# Fitting a nanobody to a cupin protein

The site on this cupin domain-containing protein from Desulfobacteraceae poses a mixed chemical problem. Its strands and loops place greasy methionines and aromatic rings close to charged side chains. A binder must cover such a surface while paying for every polar group it takes out of water.

Target sequence: MKATHYTDISGTKMNNDMVKRVTGRVLIGKDDGAPNFCMRRFDVEAGGHAPRHTHDWEHEIYVVEGKGEVLLGDQWHDISQGTAVYVPPNVDHQIKNSSDGHLAFLCLVPSKAPEM

Starting nanobody sequence: QVQLQESGGGLVQPGGSLRLSCAASGGTSGIASMSWVRQAPGEGREWVSSILIGSGKTFYADSVKGRFTIARDNVKNTLYLLMDSLKSDDTAVYYCAKSDTEEPFIGPDHWGQGTQVTVSS

The two are predicted to dock like this:
Amino acid sequence: MKATHYTDISGTKMNNDMVKRVTGRVLIGKDDGAPNFCMRRFDVEAGGHAPRHTHDWEHEIYVVEGKGEVLLGDQWHDISQGTAVYVPPNVDHQIKNSSDGHLAFLCLVPSKAPEM
Amino acid sequence: QVQLQESGGGLVQPGGSLRLSCAASGGTSGIASMSWVRQAPGEGREWVSSILIGSGKTFYADSVKGRFTIARDNVKNTLYLLMDSLKSDDTAVYYCAKSDTEEPFIGPDHWGQGTQVTVSS
Repeated sequence: MKATHYTDISGTKMNNDMVKRVTGRVLIGKDDGAPNFCMRRFDVEAGGHAPRHTHDWEHEIYVVEGKGEVLLGDQWHDISQGTAVYVPPNVDHQIKNSSDGHLAFLCLVPSKAPEM
Repeated sequence: QVQLQESGGGLVQPGGSLRLSCAASGGTSGIASMSWVRQAPGEGREWVSSILIGSGKTFYADSVKGRFTIARDNVKNTLYLLMDSLKSDDTAVYYCAKSDTEEPFIGPDHWGQGTQVTVSS
């Protein structure tokens, strides 16, 4: 059982060829005994982006704070606080923070899904 | 339960080299990736490098690319970080971590105790 403020979970900042200015947190996952899905939080600084990729499982995304864009297939869509995004399996996707502020979103995936 | 034990940290001059080791023991089945993550004084954690156990593919943060090498000994269940051309900015506690997923950037589900690396003249 778990009720924890996200700031009490250590974030890991990532910068490389695929991911820029992103801090990731697994809020609820396998170590908590969650059998079906993993809840993750991503914080993206201005000008940053998450990896672009395609895989055979879905994402459910909820924007907690800020604004940015999501790639779904070959089209970019604006997203902002309160936006829900469904990424079907095998759809190319990416989230980027093209704003001058901070972007935060939740990402839910099946428990066995790697994020790559 | 898996245990991760780091060693090999210490005091070194700028331009020097160190090799960190992480011995994995206990339940090591299901490990899909291993990583090095560091935390400098007063800073948040910074991902450094990862290796995928199946493919052996390696990844490096921009801050260490070309200077650090991650390697693994499958027989000894030991992870290494070879650090060359060390700079004062590399001063941190270095943690070994593992994940049951191939995503090397997020979600380590177990961490070691860390080993201190100090780079100063």

All structures and outcomes here are computed rather than measured, with each effect judged from a predicted interface.

Numbering runs sequentially along each chain, without an antibody scheme. Mutations are always in the binder, mostly in its third binding loop, CDR3. Each round starts from the parent, the best design so far, and only improvements are carried forward.

## CDR3 and its surroundings

Problem 1. Binder Pro108 makes no steady contact with the target. Is the Pro108Asn variant predicted to bind more strongly?

Solution. Yes, it is, and it becomes the parent. Asn108 only grazes target Met116, while binder Tyr60 gains a backbone hydrogen bond to target Asn16. Removing proline's backbone restriction may let the loop settle better.

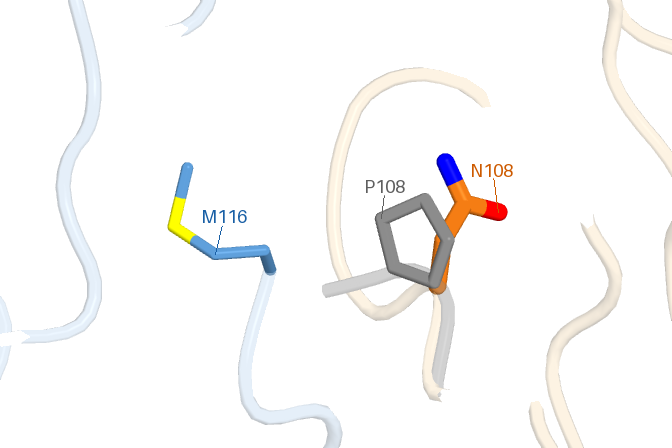
Pro108Asn near target Met116, with the old binder laid onto the new pose, the old side chain gray, the new one orange and the target blue. Here and below, any dashes link polar atoms that lie close in one sampled model; the discussion ignores those that don't recur across predictions.

Problem 2. Binder Ile106 rests against target Phe42 and Met116. Does Ile106Phe give better predicted affinity than the parent has?

Solution. No, predicted affinity is about equal, and the parent stays. The ring keeps both partners and reaches target Met14, while its backbone bonds to that of Met116. These added contacts bring no evident advantage.

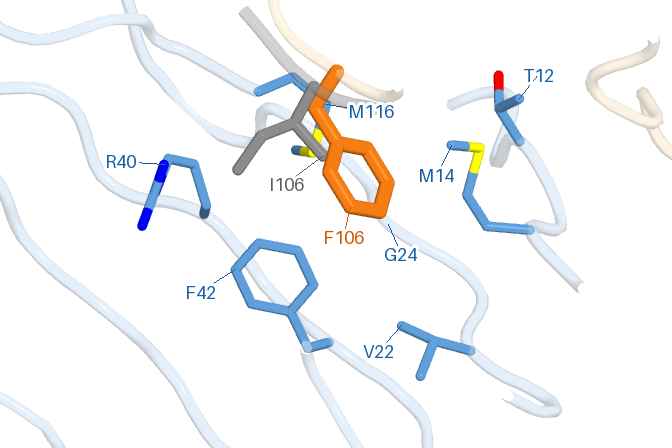
Ile106Phe among target Met14, Phe42 and Met116.

Problem 3. Binder Phe59, in CDR2, lies against target Met18, and binder Gly107 shares a backbone hydrogen bond with target Met116. With Phe59Asn+Gly107Trp, would modelled binding get stronger?

Solution. No, it would stay about the same, so neither mutation is kept. Asn59 has no steady partner and the binder's Tyr60 bond disappears, while Trp107 meets target Val26 and Lys30. Gains and losses may cancel.

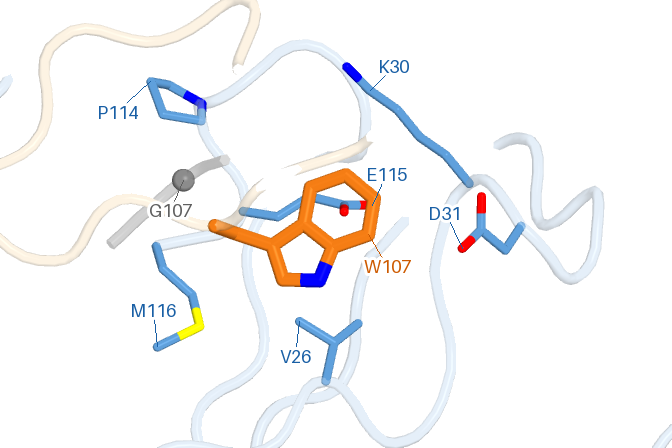
Gly107Trp with target Val26, Lys30 and Met116.

Problem 4. Binder Thr101 touches target Pro114, Ile106 touches target Phe42 and Met116, and Gly107 bonds to that methionine's backbone. Would Thr101Phe+Ile106Phe+Gly107Ala be expected to raise or lower binding?

Solution. Raise it, most likely, and all three mutations enter the parent. Phe101 meets target Trp57, Val109 and Lys112, Phe106 lies against target Arg40, and Ala107 reaches target Gly24 and Arg25. Burying more nonpolar surface is a plausible reason, though no single mutation can take the credit.

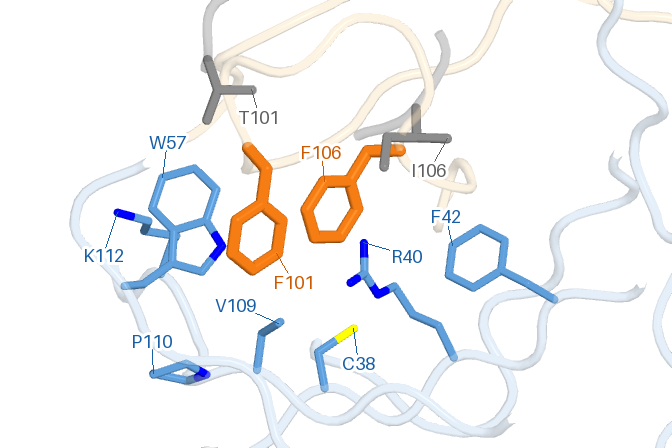
Thr101Phe+Ile106Phe with target Arg40, Trp57, Val109 and Lys112.

Problem 5. Binder Phe59 covers target Met18, and Phe101 sits against target Trp57, Val109 and Lys112. Is Phe59Met+Phe101Glu predicted to hold the target as well as the parent does?

Solution. No, it is predicted to hold less well and is dropped. Met59 still touches target Met18, but Glu101 only brushes target Arg40 and Lys112. Lost ring packing is a likely cost, although the two mutations are not separated.

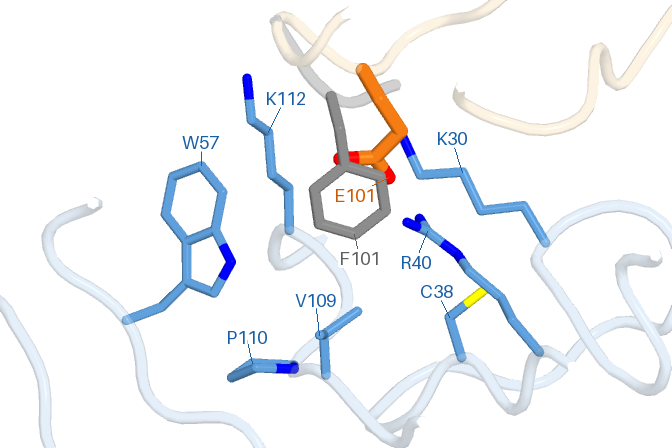
Phe101Glu with target Arg40, Trp57, Val109 and Lys112.

## The middle of CDR3

Problem 6. Binder Phe105 nestles among target Met14, Asn16, Met18, Val19 and Pro51. Is Phe105Leu bad news for predicted binding?

Solution. Yes, predicted binding weakens, and Phe105 stays. Leucine keeps target Met14, Val19 and Pro51 but loses Asn16 and Met18. The smaller side chain probably fills this largely greasy patch less completely.

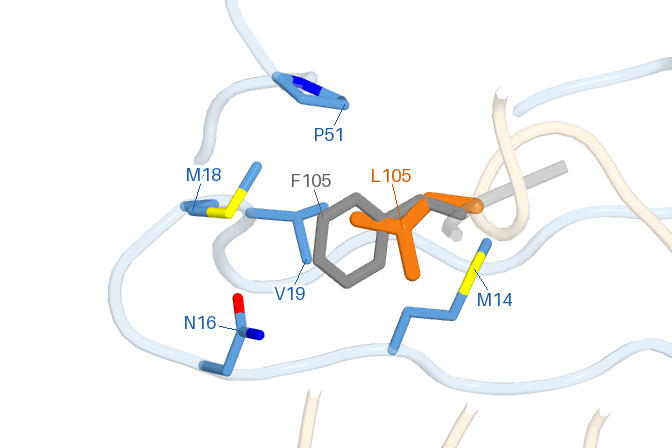
Phe105Leu among target Met14, Asn16, Met18, Val19 and Pro51.

Problem 7. Binder Phe106 leans on target Arg40. Is the Phe106Leu variant predicted to bind more strongly?

Solution. No, it appears comparable, and the parent is unchanged. Leucine leans on the same arginine, suggesting that in this pose the contact does not require a ring.

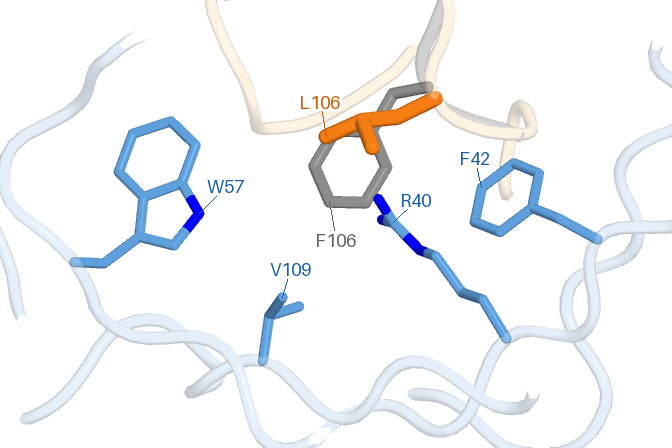
Phe106Leu with target Arg40, Phe42, Trp57 and Val109.

Problem 8. Binder Phe105 fills the patch around target Met14 and Val19, Phe106 touches target Arg40, and Ala107 touches target Gly24 and Arg25. Does Phe105Gly+Phe106Glu+Ala107Leu improve predicted affinity?

Solution. No, predicted affinity is far poorer, and the parent stands. Gly105 scarcely reaches target Met14. Glu106 forms a salt bridge with target Arg40, and Leu107 spreads across target residues including Met14, Val26 and Phe42. These gains apparently cannot replace the lost rings.

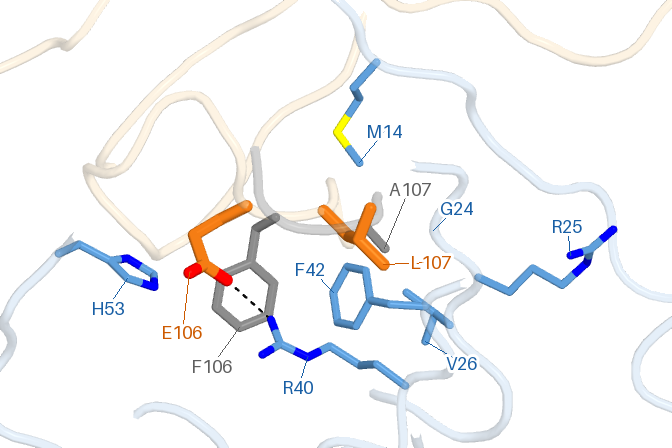
Phe106Glu+Ala107Leu with target Met14, Val26, Arg40 and Phe42.

Problem 9. Binder Glu103 hydrogen-bonds to target His53 and touches Trp57, while binder Phe106 meets target Arg40. With Glu103Leu+Phe106Trp, would modelled binding get stronger?

Solution. No, it would weaken, so the pair is dropped. Leu103 touches target Trp57 and Pro114, and Trp106 meets target Met14, Phe42 and Met116. Losing the bond to target His53 may hurt, as may accommodating the bulky tryptophan.

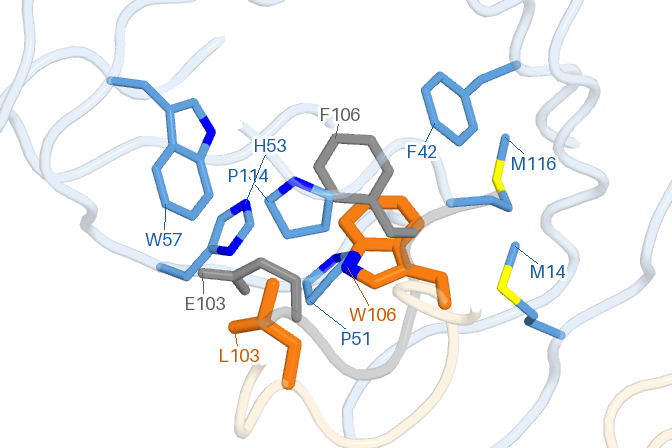
Glu103Leu+Phe106Trp with target Met14, Phe42, His53, Trp57 and Pro114.

## The flanks of the interface

Problem 10. Binder Phe59 lies against target Met18. Would Phe59Glu be expected to raise or lower binding?

Solution. Lower it greatly, by prediction, so Phe59 stays. Glu59 only skims target Asn16 and Met18, and binder Phe105 loses both. Binder Asp62 also ends up near the like-charged target Asp17. Since Asn59 is tolerated alongside Trp107 in round 3, added negative charge near this acidic loop may matter more than the missing ring.

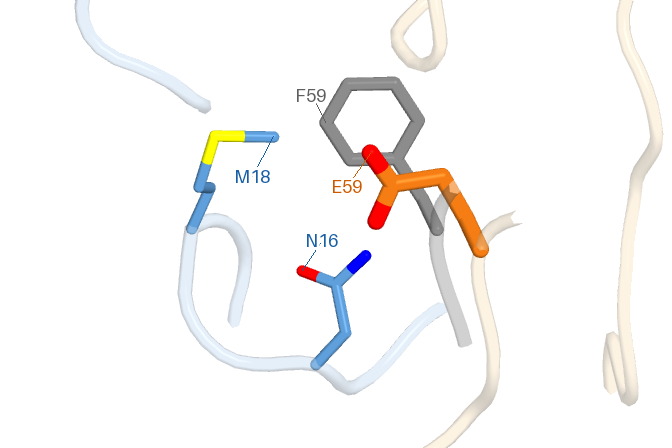
Phe59Glu beside target Asn16 and Met18.

Problem 11. Binder Ala32, in CDR1, has no steady partner, while Glu103 bonds to target His53 and touches target Trp57. Is Ala32Lys+Glu103Asp predicted to hold the target as well as the parent does?

Solution. Yes, the predicted hold is even better, and both mutations join the parent. Lys32 makes no steady contact, and Asp103 keeps the bond to target His53 but leaves Trp57. Binder Phe106 now sits among target Met14, Val22, Gly24, Phe42 and Met116. The shorter acid may reseat the loop, but an indirect effect of the lysine is also possible.

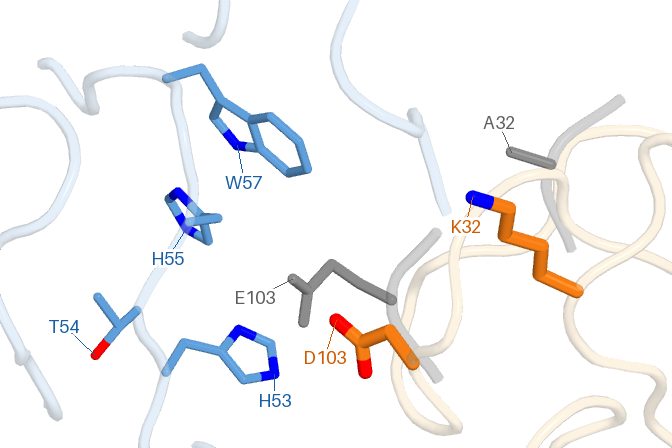
Ala32Lys+Glu103Asp with target His53, Thr54, His55 and Trp57.

## CDR3 against the target's strands and tail

Problem 12. Binder Asn108 now shares a backbone hydrogen bond with target Met116. Is Asn108Leu bad news for predicted binding?

Solution. Yes, predicted binding falls sharply, and Asn108 stays. Leu108 makes only glancing contact with target Met116, and the binder's Tyr60 bond is lost. Leucine has the same backbone groups, so asparagine probably acts indirectly, through the shape of the loop.

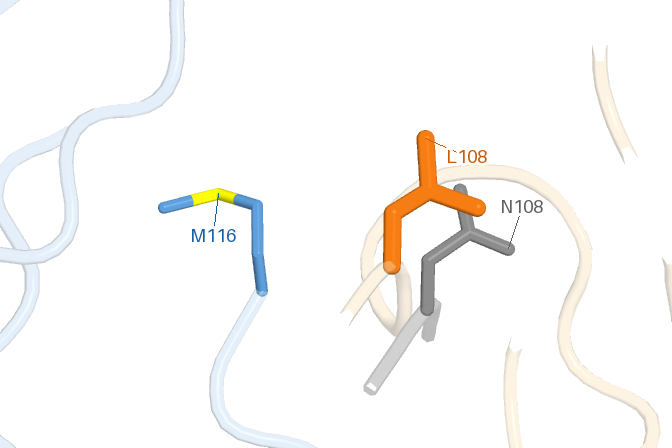
Asn108Leu beside target Met116.

Problem 13. Binder Phe105 contacts target Met14, Met18, Val19 and Pro51. Is the Phe105Met variant predicted to bind more strongly?

Solution. No, it is predicted to bind far more weakly and is dropped. The pose shifts, Met105 meets target Val19, Phe42, Pro51 and Met116, and binder Asp103 loses its bond to target His53. Together with round 6, this suggests that the patch needs a broad, rigid ring as well as greasiness.

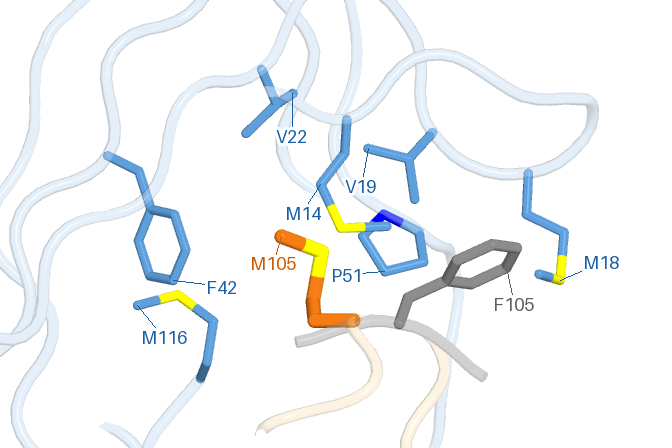
Phe105Met among target Met14, Met18, Val19, Phe42, Pro51 and Met116.

Problem 14. Binder Phe101 touches target Trp57 and Pro114, and Phe106 occupies the pocket of target Met14, Val22, Gly24, Phe42 and Met116. Does Phe101Thr+Phe106Leu improve predicted affinity?

Solution. No, predicted affinity is much poorer, and the parent stands. Thr101 retains only target Trp57, and Leu106 only target Phe42. Leucine is tolerated in round 7, but position 106 has different neighbors there, so either mutation could contribute here.

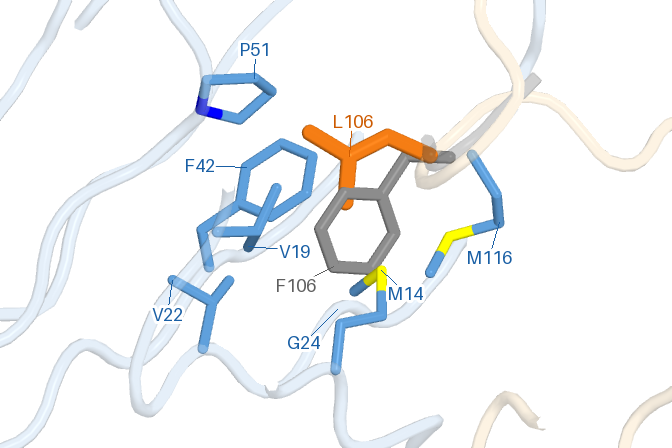
Phe106Leu among target Met14, Val22, Gly24, Phe42 and Met116.

Problem 15. Binder Phe101 spans target Trp57 and Pro114, and Asn108 bonds to the backbone of target Met116. With Phe101Thr+Asn108Ile, would modelled binding get stronger?

Solution. No, it would weaken greatly, so neither is kept. Thr101 touches only target Pro114, and Ile108 hardly reaches target Met116. Threonine seems too small to span the ring's two partners, and isoleucine may also disturb the loop.

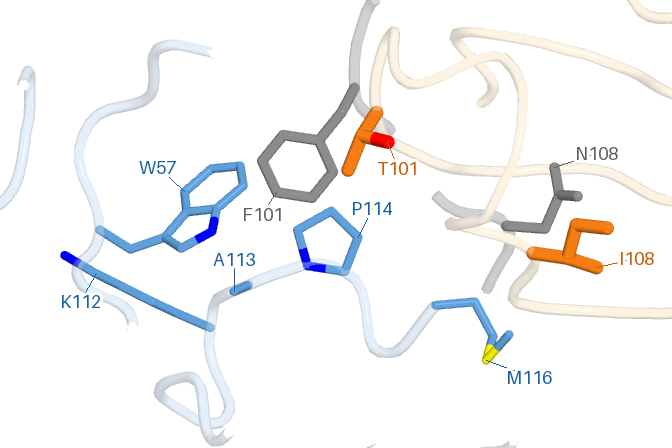
Phe101Thr+Asn108Ile with target Trp57, Pro114 and Met116.

Problem 16. Binder Phe106 fills the pocket around target Met14, Phe42 and Met116. Would Phe106Lys be expected to raise or lower binding?

Solution. Lower it, most likely by a wide margin, so Phe106 stays. Lys106 touches only target Pro114, while binder Phe101 loses target Trp57 and binder Asp103 loses its bond to target His53. The nonpolar pocket probably excludes the charge, unsettling the neighboring contacts.

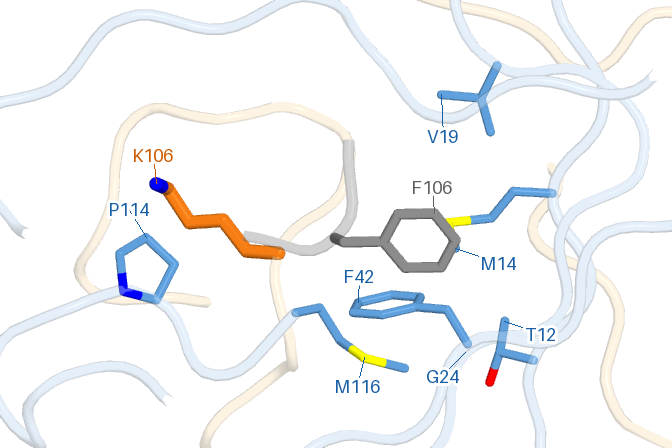
Phe106Lys with target Met14, Phe42, Pro114 and Met116.

Problem 17. Binder Phe101 meets target Trp57 and Pro114, Phe106 fills the pocket at target Phe42, and Asn108 bonds to target Met116. Is Phe101Thr+Phe106Ile+Asn108Leu predicted to hold the target as well as the parent does?

Solution. No, it is predicted to hold far less well and is dropped. None of the new residues keeps a steady contact. Binder Asp62 and Lys65 regain salt bridges to target Lys20 and Asp17, respectively, but these apparently cannot make up for the CDR3 losses.

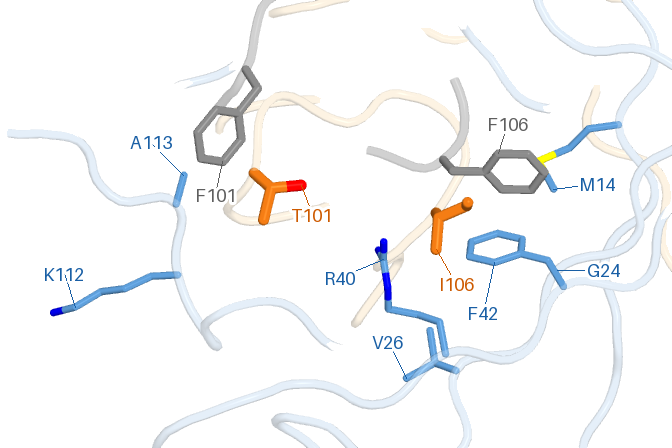
Phe101Thr+Phe106Ile with target Met14, Gly24, Phe42 and Lys112.

Problem 18. Binder Phe101 rests on target Trp57 and Pro114, and Asn108 bonds to the backbone of target Met116. Is Phe101Met+Asn108Ile bad news for predicted binding?

Solution. Yes, predicted binding is far weaker, and the parent stays. Met101 keeps both partners and Ile108 keeps the backbone bond, so the local contacts do not explain the drop. Farther away, binder Tyr60 and Asp62 lose contacts with target Asn16.

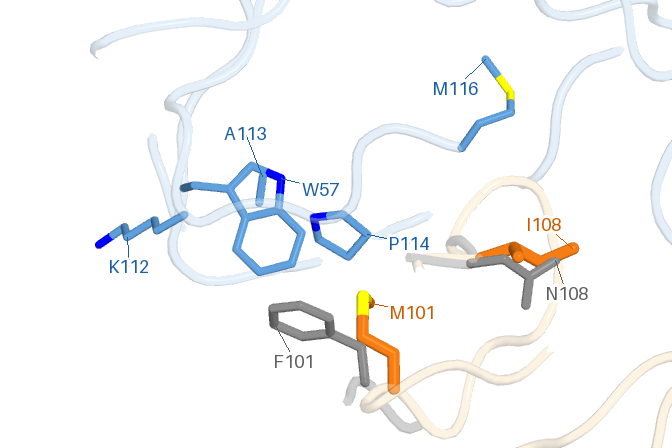
Phe101Met+Asn108Ile with target Trp57, Pro114 and Met116.

## The whole interface

The best design comes from round 11 and carries Ala32Lys+Thr101Phe+Glu103Asp+Ile106Phe+Gly107Ala+Pro108Asn. It is predicted to bind far better than the starting nanobody, and its interface is modelled with confidence.

Final sequence: QVQLQESGGGLVQPGGSLRLSCAASGGTSGIKSMSWVRQAPGEGREWVSSILIGSGKTFYADSVKGRFTIARDNVKNTLYLLMDSLKSDDTAVYYCAKSDFEDPFFANDHWGQGTQVTVSS

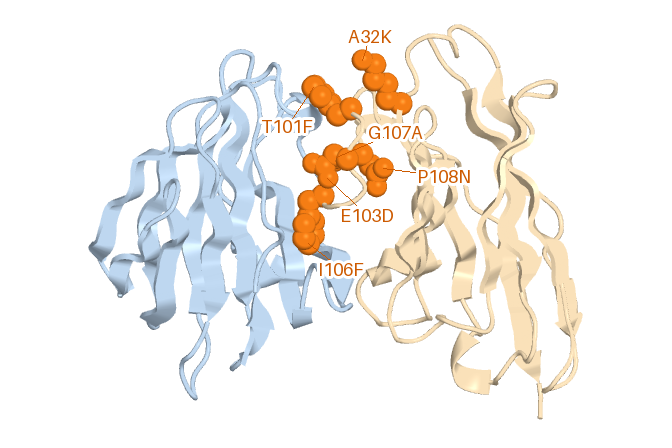
The final complex, with the target pale blue, the binder pale orange and the side chains that differ from the start as orange spheres.

The predictions favor a binder that combines backbone hydrogen bonds from its framework with aromatic packing from CDR3. Binder Arg45, Trp47, Tyr60 and Asp62 supply those bonds along the target stretch from Gly11 to Asn16, and binder Phe59 covers target Met18.

In CDR3, the clearest preference is phenylalanine at 105, against target Met14, Met18, Val19 and Pro51. Position 106 favors a nonpolar side chain, with phenylalanine filling the pocket at target Phe42 in the final pose. Asparagine is favored at 108, beside target Met116. Three further choices are supported only in combination with other mutations: a ring at 101 for target Trp57 and Pro114, a short acid at 103 for target His53, and alanine at 107 against the target's tail. Binder Lys32 has no established role.

The predictions argue against glutamate at 59, lysine at 106, leucine at 108, and leucine or methionine in place of the ring at 105. They also disfavor giving up CDR3 packing in exchange for salt bridges.